# Editing a minibinder against an adhesin regulator

We start with a 69-residue minibinder that lays two helices and its N-terminal loop against the target, an adhesin biosynthesis transcription regulatory protein from Gammaproteobacteria.

Here is the target: MRNLIQGGESVARFKLLLQLTKISSEGVQDALQDYLCKGYSDTASAALNGVQLSNFNRALHKLNDVAAIIEQIKDLDWQHLKSVK

And here is our starting design: SPLVNENGEYLEPNSPESLRLRIAILQDYLADYERRLNAGEGDPAWLRKQIADSREVIAKLERKLAAAQ

Predicted complex (target, then binder):
């Protein structure tokens, strides 16, 4: 699951993913939360929070990259657990 | 980055100028969503949600604009 889905994240999971990025803009963070957790559209989320859509999309891409890395770590952990039996 | 005016100057986030620009930008996206829905392009359920969300946020920004003037 590489791409995070509009309205598809819990606030708790979103905040953990966000901690693994260098995203510091409060407006961008709030726009990402509105999109991923509340399910507002990308354009509506960006407009509501006063951020350029290009900046929002770049930040979302960083979160998708982090989520993909987390999935890879989970896959390795699963293989390790199977191998120690 | 904050939004910029026509001269490339950064806008204060809650200024009337910033709010007007954000409303205008979202109105352009809304018009494109409506055009695509009418043309049968893309997923109609997805487009209807984008239209509804866009209208909701425009209304919120318009109320903020009215309060700031």
């Amino acid at each position: 699951m590489r791409n995070l889905i509009q309205g598809g994240e819990s606030v708790a999971r979103f905040k953990l993913l966000l901690q693994l990025t260098k995203i510091s803009s409060e407006g961008v963070q709030d726009a990402l939360q509105d999109y991923l957790c509340k399910g507002y559209s990308d354009t509506a989320s960006a407009a509501l929070n006063g951020v350029q859509l290009s900046n929002f999309n770049r930040a979302l891409h960083k979160l998708n990259d982090v989520a993909a890395i987390i999935e890879q770590i989970k896959d390795l952990d699963w293989q390790h657990l199977k191998s120690v039996k | 980055s904050p939004l910029v005016n026509e001269n490339g100057e950064y806008l204060e986030p809650n200024s009337p100028e910033s709010l007007r620009l954000r409303i205008a930008i979202l109105q352009d996206y809304l018009a494109d969503y409506e055009r695509r829905l009418n043309a049968g392009e893309g997923d109609p359920a997805w487009l209807r949600k984008q239209i509804a969300d866009s209208r909701e946020v425009i209304a919120k920004l318009e109320r903020k604009l009215a309060a700031a003037q």

Every structure and every change in binding comes from prediction, not measurement.

On the binder's first helix, R22 hydrogen-bonds to the backbone of target A47 and L48, while L26 rests on target T43, A44 and A47. On the second, D53, E56 and K60 gather around target Y40. Each round edits the best design so far, which we call the reference.

## 1. P2E+Y29E

With P2E+Y29E, the binder is predicted to grip the target far better, and this becomes our reference. In the loop, proline only grazes target Q52, whereas E2 hydrogen-bonds to it through its own backbone. On the first helix, Y29 leans on target T43 and L53; glutamate gives up L53 but adds a hydrogen bond to T43, despite the like charge of target D42 nearby. The edits arrive together, so we cannot divide the credit.

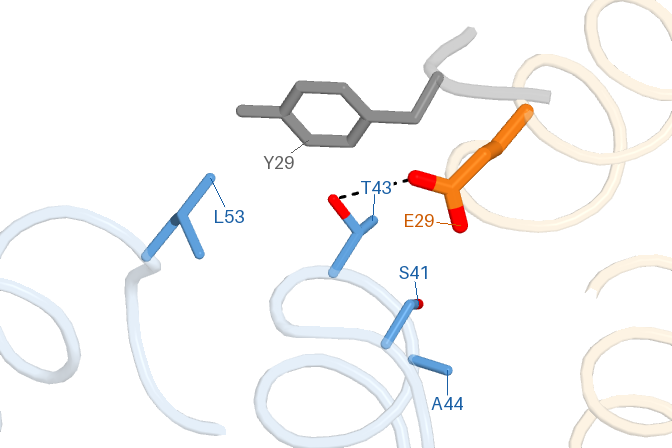
Y29E beside target S41, T43, A44 and L53, with the old side chain gray, the new one orange and target residues blue. These views use one predicted model apiece and draw its polar contacts as dashes; the text follows the consensus of the predictions, so the two can differ.

## 2. E56P+V57R

For predicted binding, E56P+V57R is very harmful. On the second helix, proline loses E56's hydrogen bond and packing with target Y40. Arginine trades valine's packing on target Y40 and L48 for a hydrogen bond to Y40 and a salt bridge to target D34, and the binder sits differently. Proline tends to disrupt helices, but either edit could be responsible.

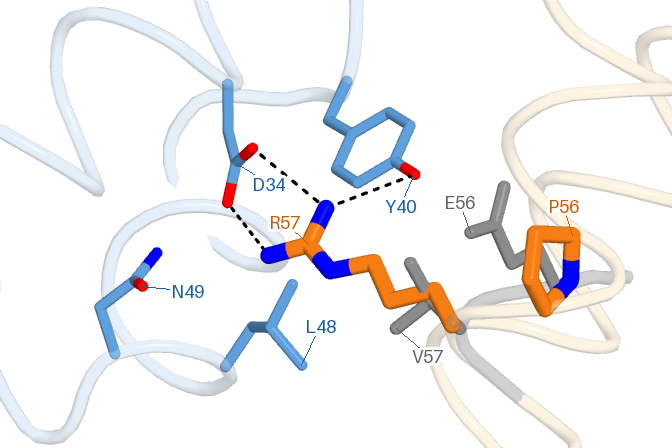
E56P+V57R near target D34, Y40, L48 and N49, with the old binder laid onto the new pose.

## 3. K60R

Introducing K60R is expected to lower binding sharply. Both side chains reach from the second helix to target L48, but arginine loses lysine's hydrogen bond to target Y40, and binder E56 stops packing against that ring. The charge is unchanged, so lysine's geometry seems to matter.

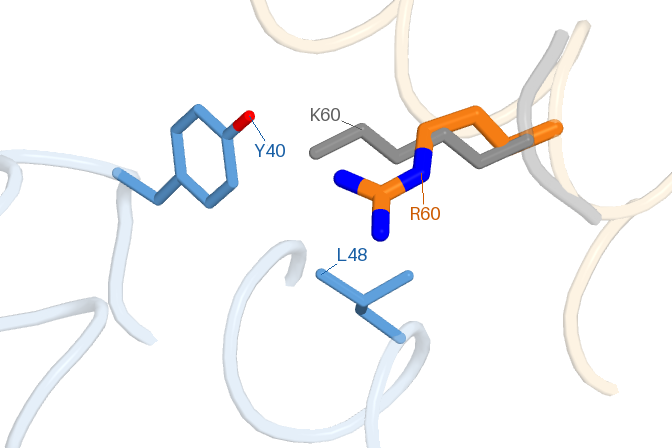
K60R with target Y40 and L48.

## 4. S54V

For the S54V variant, computed affinity rises relative to the reference, and we carry the edit forward. Serine on the second helix has no lasting target contact, while valine just brushes target A44. A nonpolar group may suit that alanine, though so light a touch is a thin explanation.

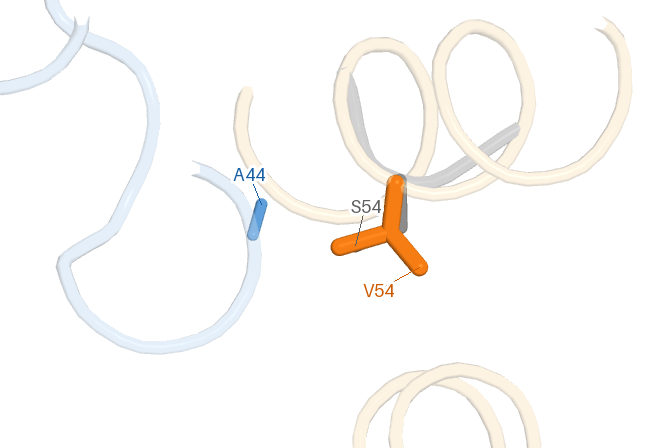
S54V with target A44.

## 5. I25L+K49H

The I25L+K49H variant binds the target worse, according to the prediction. The first helix loses I25's glancing contact with target T43, and the second loses K49's hydrogen bond to the backbone of target G39. Histidine may lack the reach, but neither edit is tested alone.

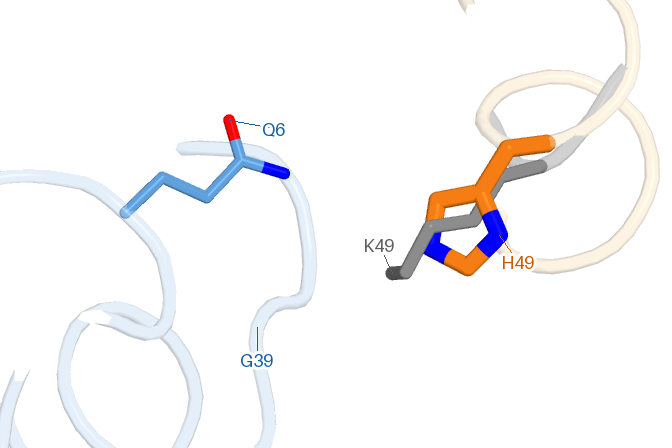
K49H with target Q6 and G39.

## 6. V4T

Applied to this binder, V4T is predicted to be neutral. Valine in the loop has no stable partner on the target, and the similarly sized threonine only skims target Q52. We keep valine.

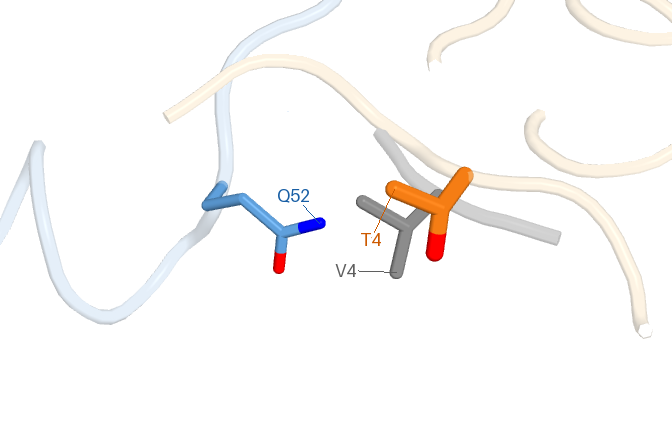
V4T with target Q52.

## 7. R22M

With R22M, the modelled grip is far worse. Methionine still lies against target A47, but its side chain cannot donate arginine's hydrogen bonds to the backbone of target A47 and L48, and contact with target G50 goes too. New hydrogen bonds elsewhere apparently fail to compensate.

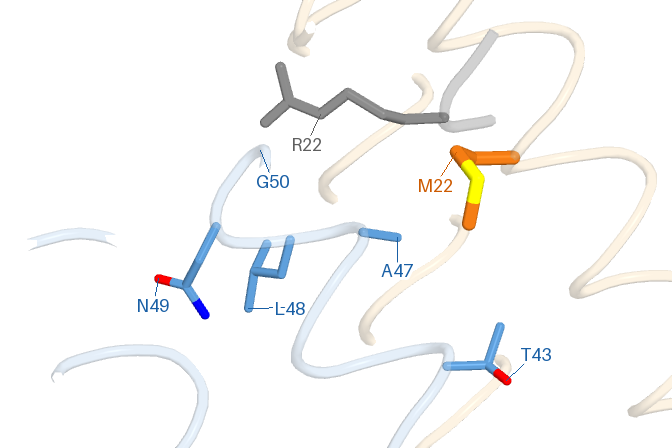
R22M with target T43, A47, L48, N49 and G50.

## 8. E2D

For predicted binding, E2D is inconsequential. The shorter aspartate keeps the loop's hydrogen bond to target Q52, adds others to target G50, Q52 and N55, and nestles against target V51 and Q52. These richer contacts bring no clear gain, so E2 stays.

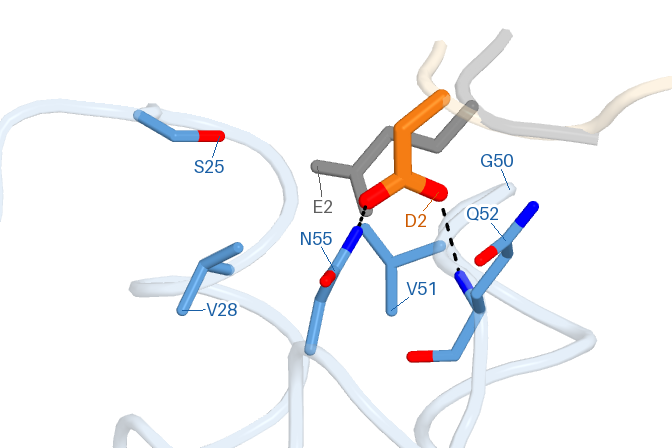
E2D with target S25, V28, G50, V51, Q52 and N55.

## 9. Q50M

Introducing Q50M is expected to leave binding intact. On the second helix, glutamine's hydrogen bond to target Q6 gives way to methionine's packing against target S41. That may be an even trade, and the reference is unchanged.

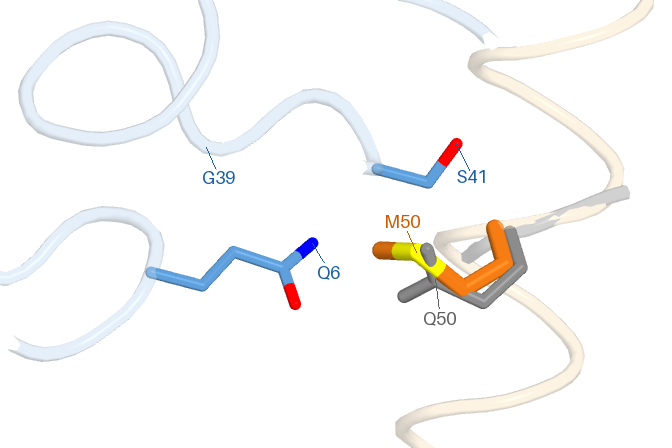
Q50M with target Q6, G39 and S41.

## 10. L3F

For the L3F variant, predicted affinity rises, giving us a new reference. Leucine in the loop hardly reaches target G50, V51 and Q52, whereas phenylalanine settles against them, and binder S1 also meets target G50. The broad ring plausibly helps seat the loop in this arrangement.

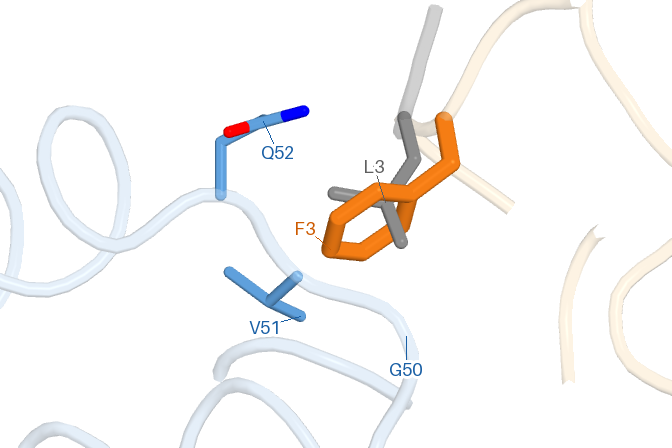
L3F with target G50, V51 and Q52.

## 11. L26Y

Applied to this binder, L26Y is predicted to be highly detrimental. Leucine on the first helix fits against target A44 and A47. The variant cannot be placed reliably, so its contacts are unknown; perhaps tyrosine is too bulky for this close approach.

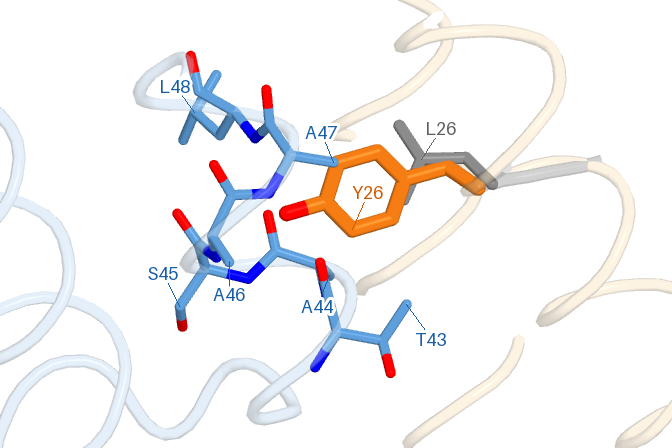
L26Y laid onto the earlier design's pose, beside target T43 through L48.

## 12. E62R

The E62R variant binds about equally, as modelled, and we leave it behind. Neither side chain makes sustained target contact from this spot on the second helix, which probably explains why reversing the charge is tolerated.

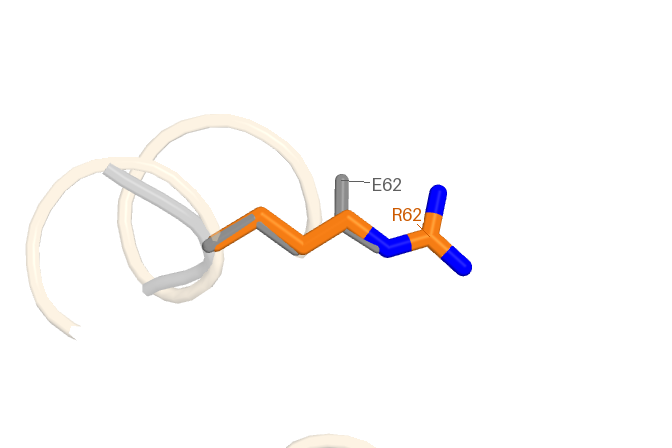
E62R, with no target residue close enough to be drawn.

## 13. R22K

With R22K, the binder is predicted to grip the target worse. Lysine keeps the charge, the packing on target A47 and the hydrogen bond to its backbone, but loses target L48 and G50. Arginine's wider, branched tip seems better able to span this stretch.

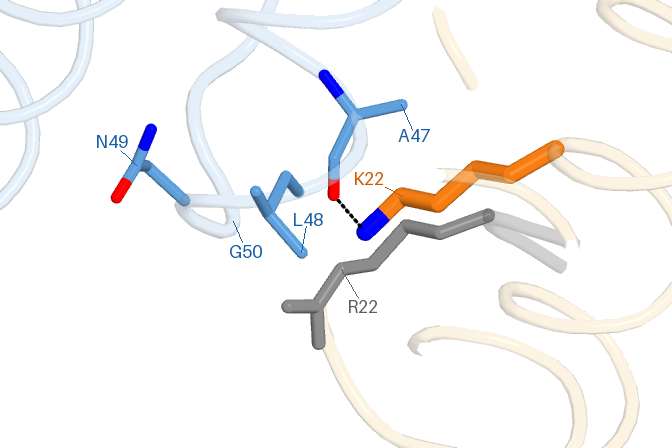
R22K with target A47, L48, N49 and G50.

## 14. Q27N

For computed binding, Q27N makes little difference. This shortens an amide side chain on the first helix, and neither version holds on to the target. We retain glutamine.

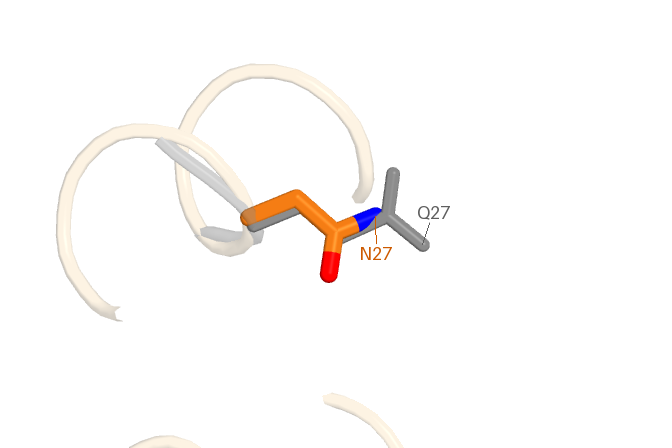
Q27N, with no target residue near enough to show.

## 15. F3D

Introducing F3D is expected to leave binding about where it is. Aspartate abandons the ring's contacts with target G50, V51 and Q52, but binder V4 and G8 now engage Q52, and binder N7 meets target S25. The loop appears to compensate by finding another arrangement. The reference keeps F3.

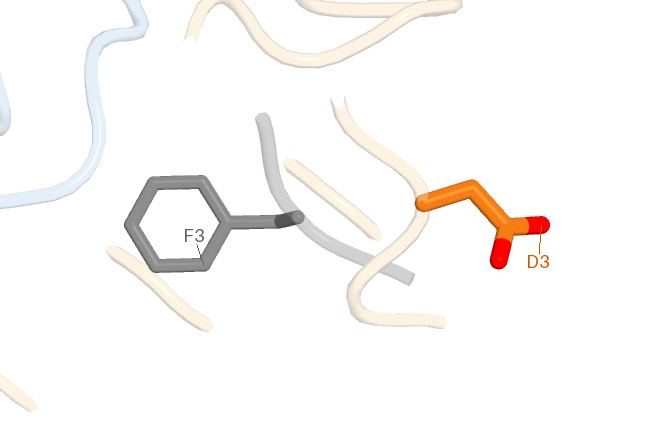
F3D, with the old binder laid onto the new pose and no target residue close enough to be drawn.

## 16. R22I

For the R22I variant, predicted affinity falls steeply. Isoleucine rests against target T43 and A47, the hydrogen bonds to the backbone of target A47 and L48 vanish, and the binder shifts. As with methionine, nonpolar packing seems a poor substitute for those bonds.

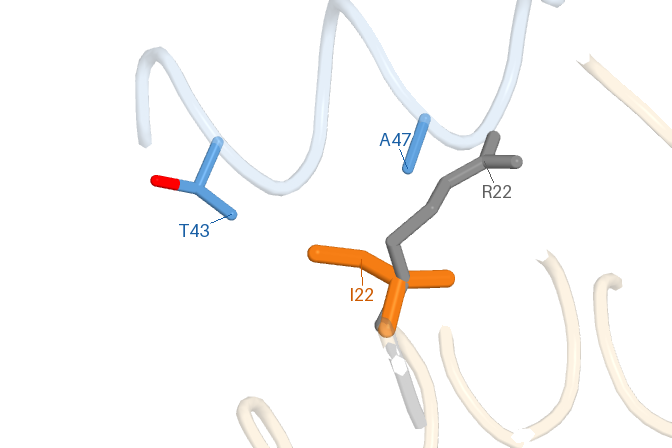
R22I near target T43 and A47, with the old binder laid onto the new pose.

## What this target wants

Our best design carries P2E+L3F+Y29E+S54V. It is predicted to bind far better than the start, with a confidently modelled interface.

Here is its sequence: SEFVNENGEYLEPNSPESLRLRIAILQDELADYERRLNAGEGDPAWLRKQIADVREVIAKLERKLAAAQ

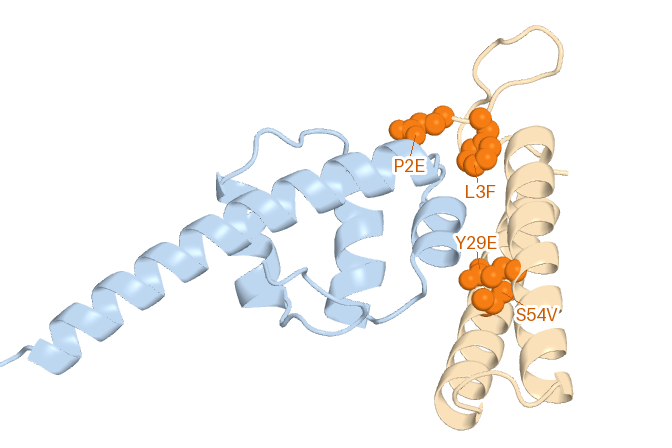
The final complex, with the target pale blue, the binder pale orange and side chains that differ from the start as orange spheres.

On the first helix, the predictions favor arginine at binder position 22, hydrogen-bonding to the backbone of target A47 and L48. Lysine keeps part of that bonding and fares worse; methionine and isoleucine keep none and fare far worse. Position 26 prefers leucine to tyrosine against target A44 and A47. Binder E29 ends up bonded to target S41 and resting on T43, although its benefit is seen only together with E2.

On the second helix, they favor keeping E56, V57 and K60 around target Y40 and L48, combining hydrogen bonds with nonpolar packing. Position 54 prefers valine to serine, and K49, reaching target G39, is worth retaining along with I25. Avoid E56P+V57R, and even the conservative K60R.

The binder's loop, running along target G50 to N55, is more forgiving. Either acidic residue serves at position 2, and phenylalanine improves on leucine at position 3, though aspartate does about as well through a different arrangement. Across the interface, the predictions favor protecting the helical contacts over simply adding new ones.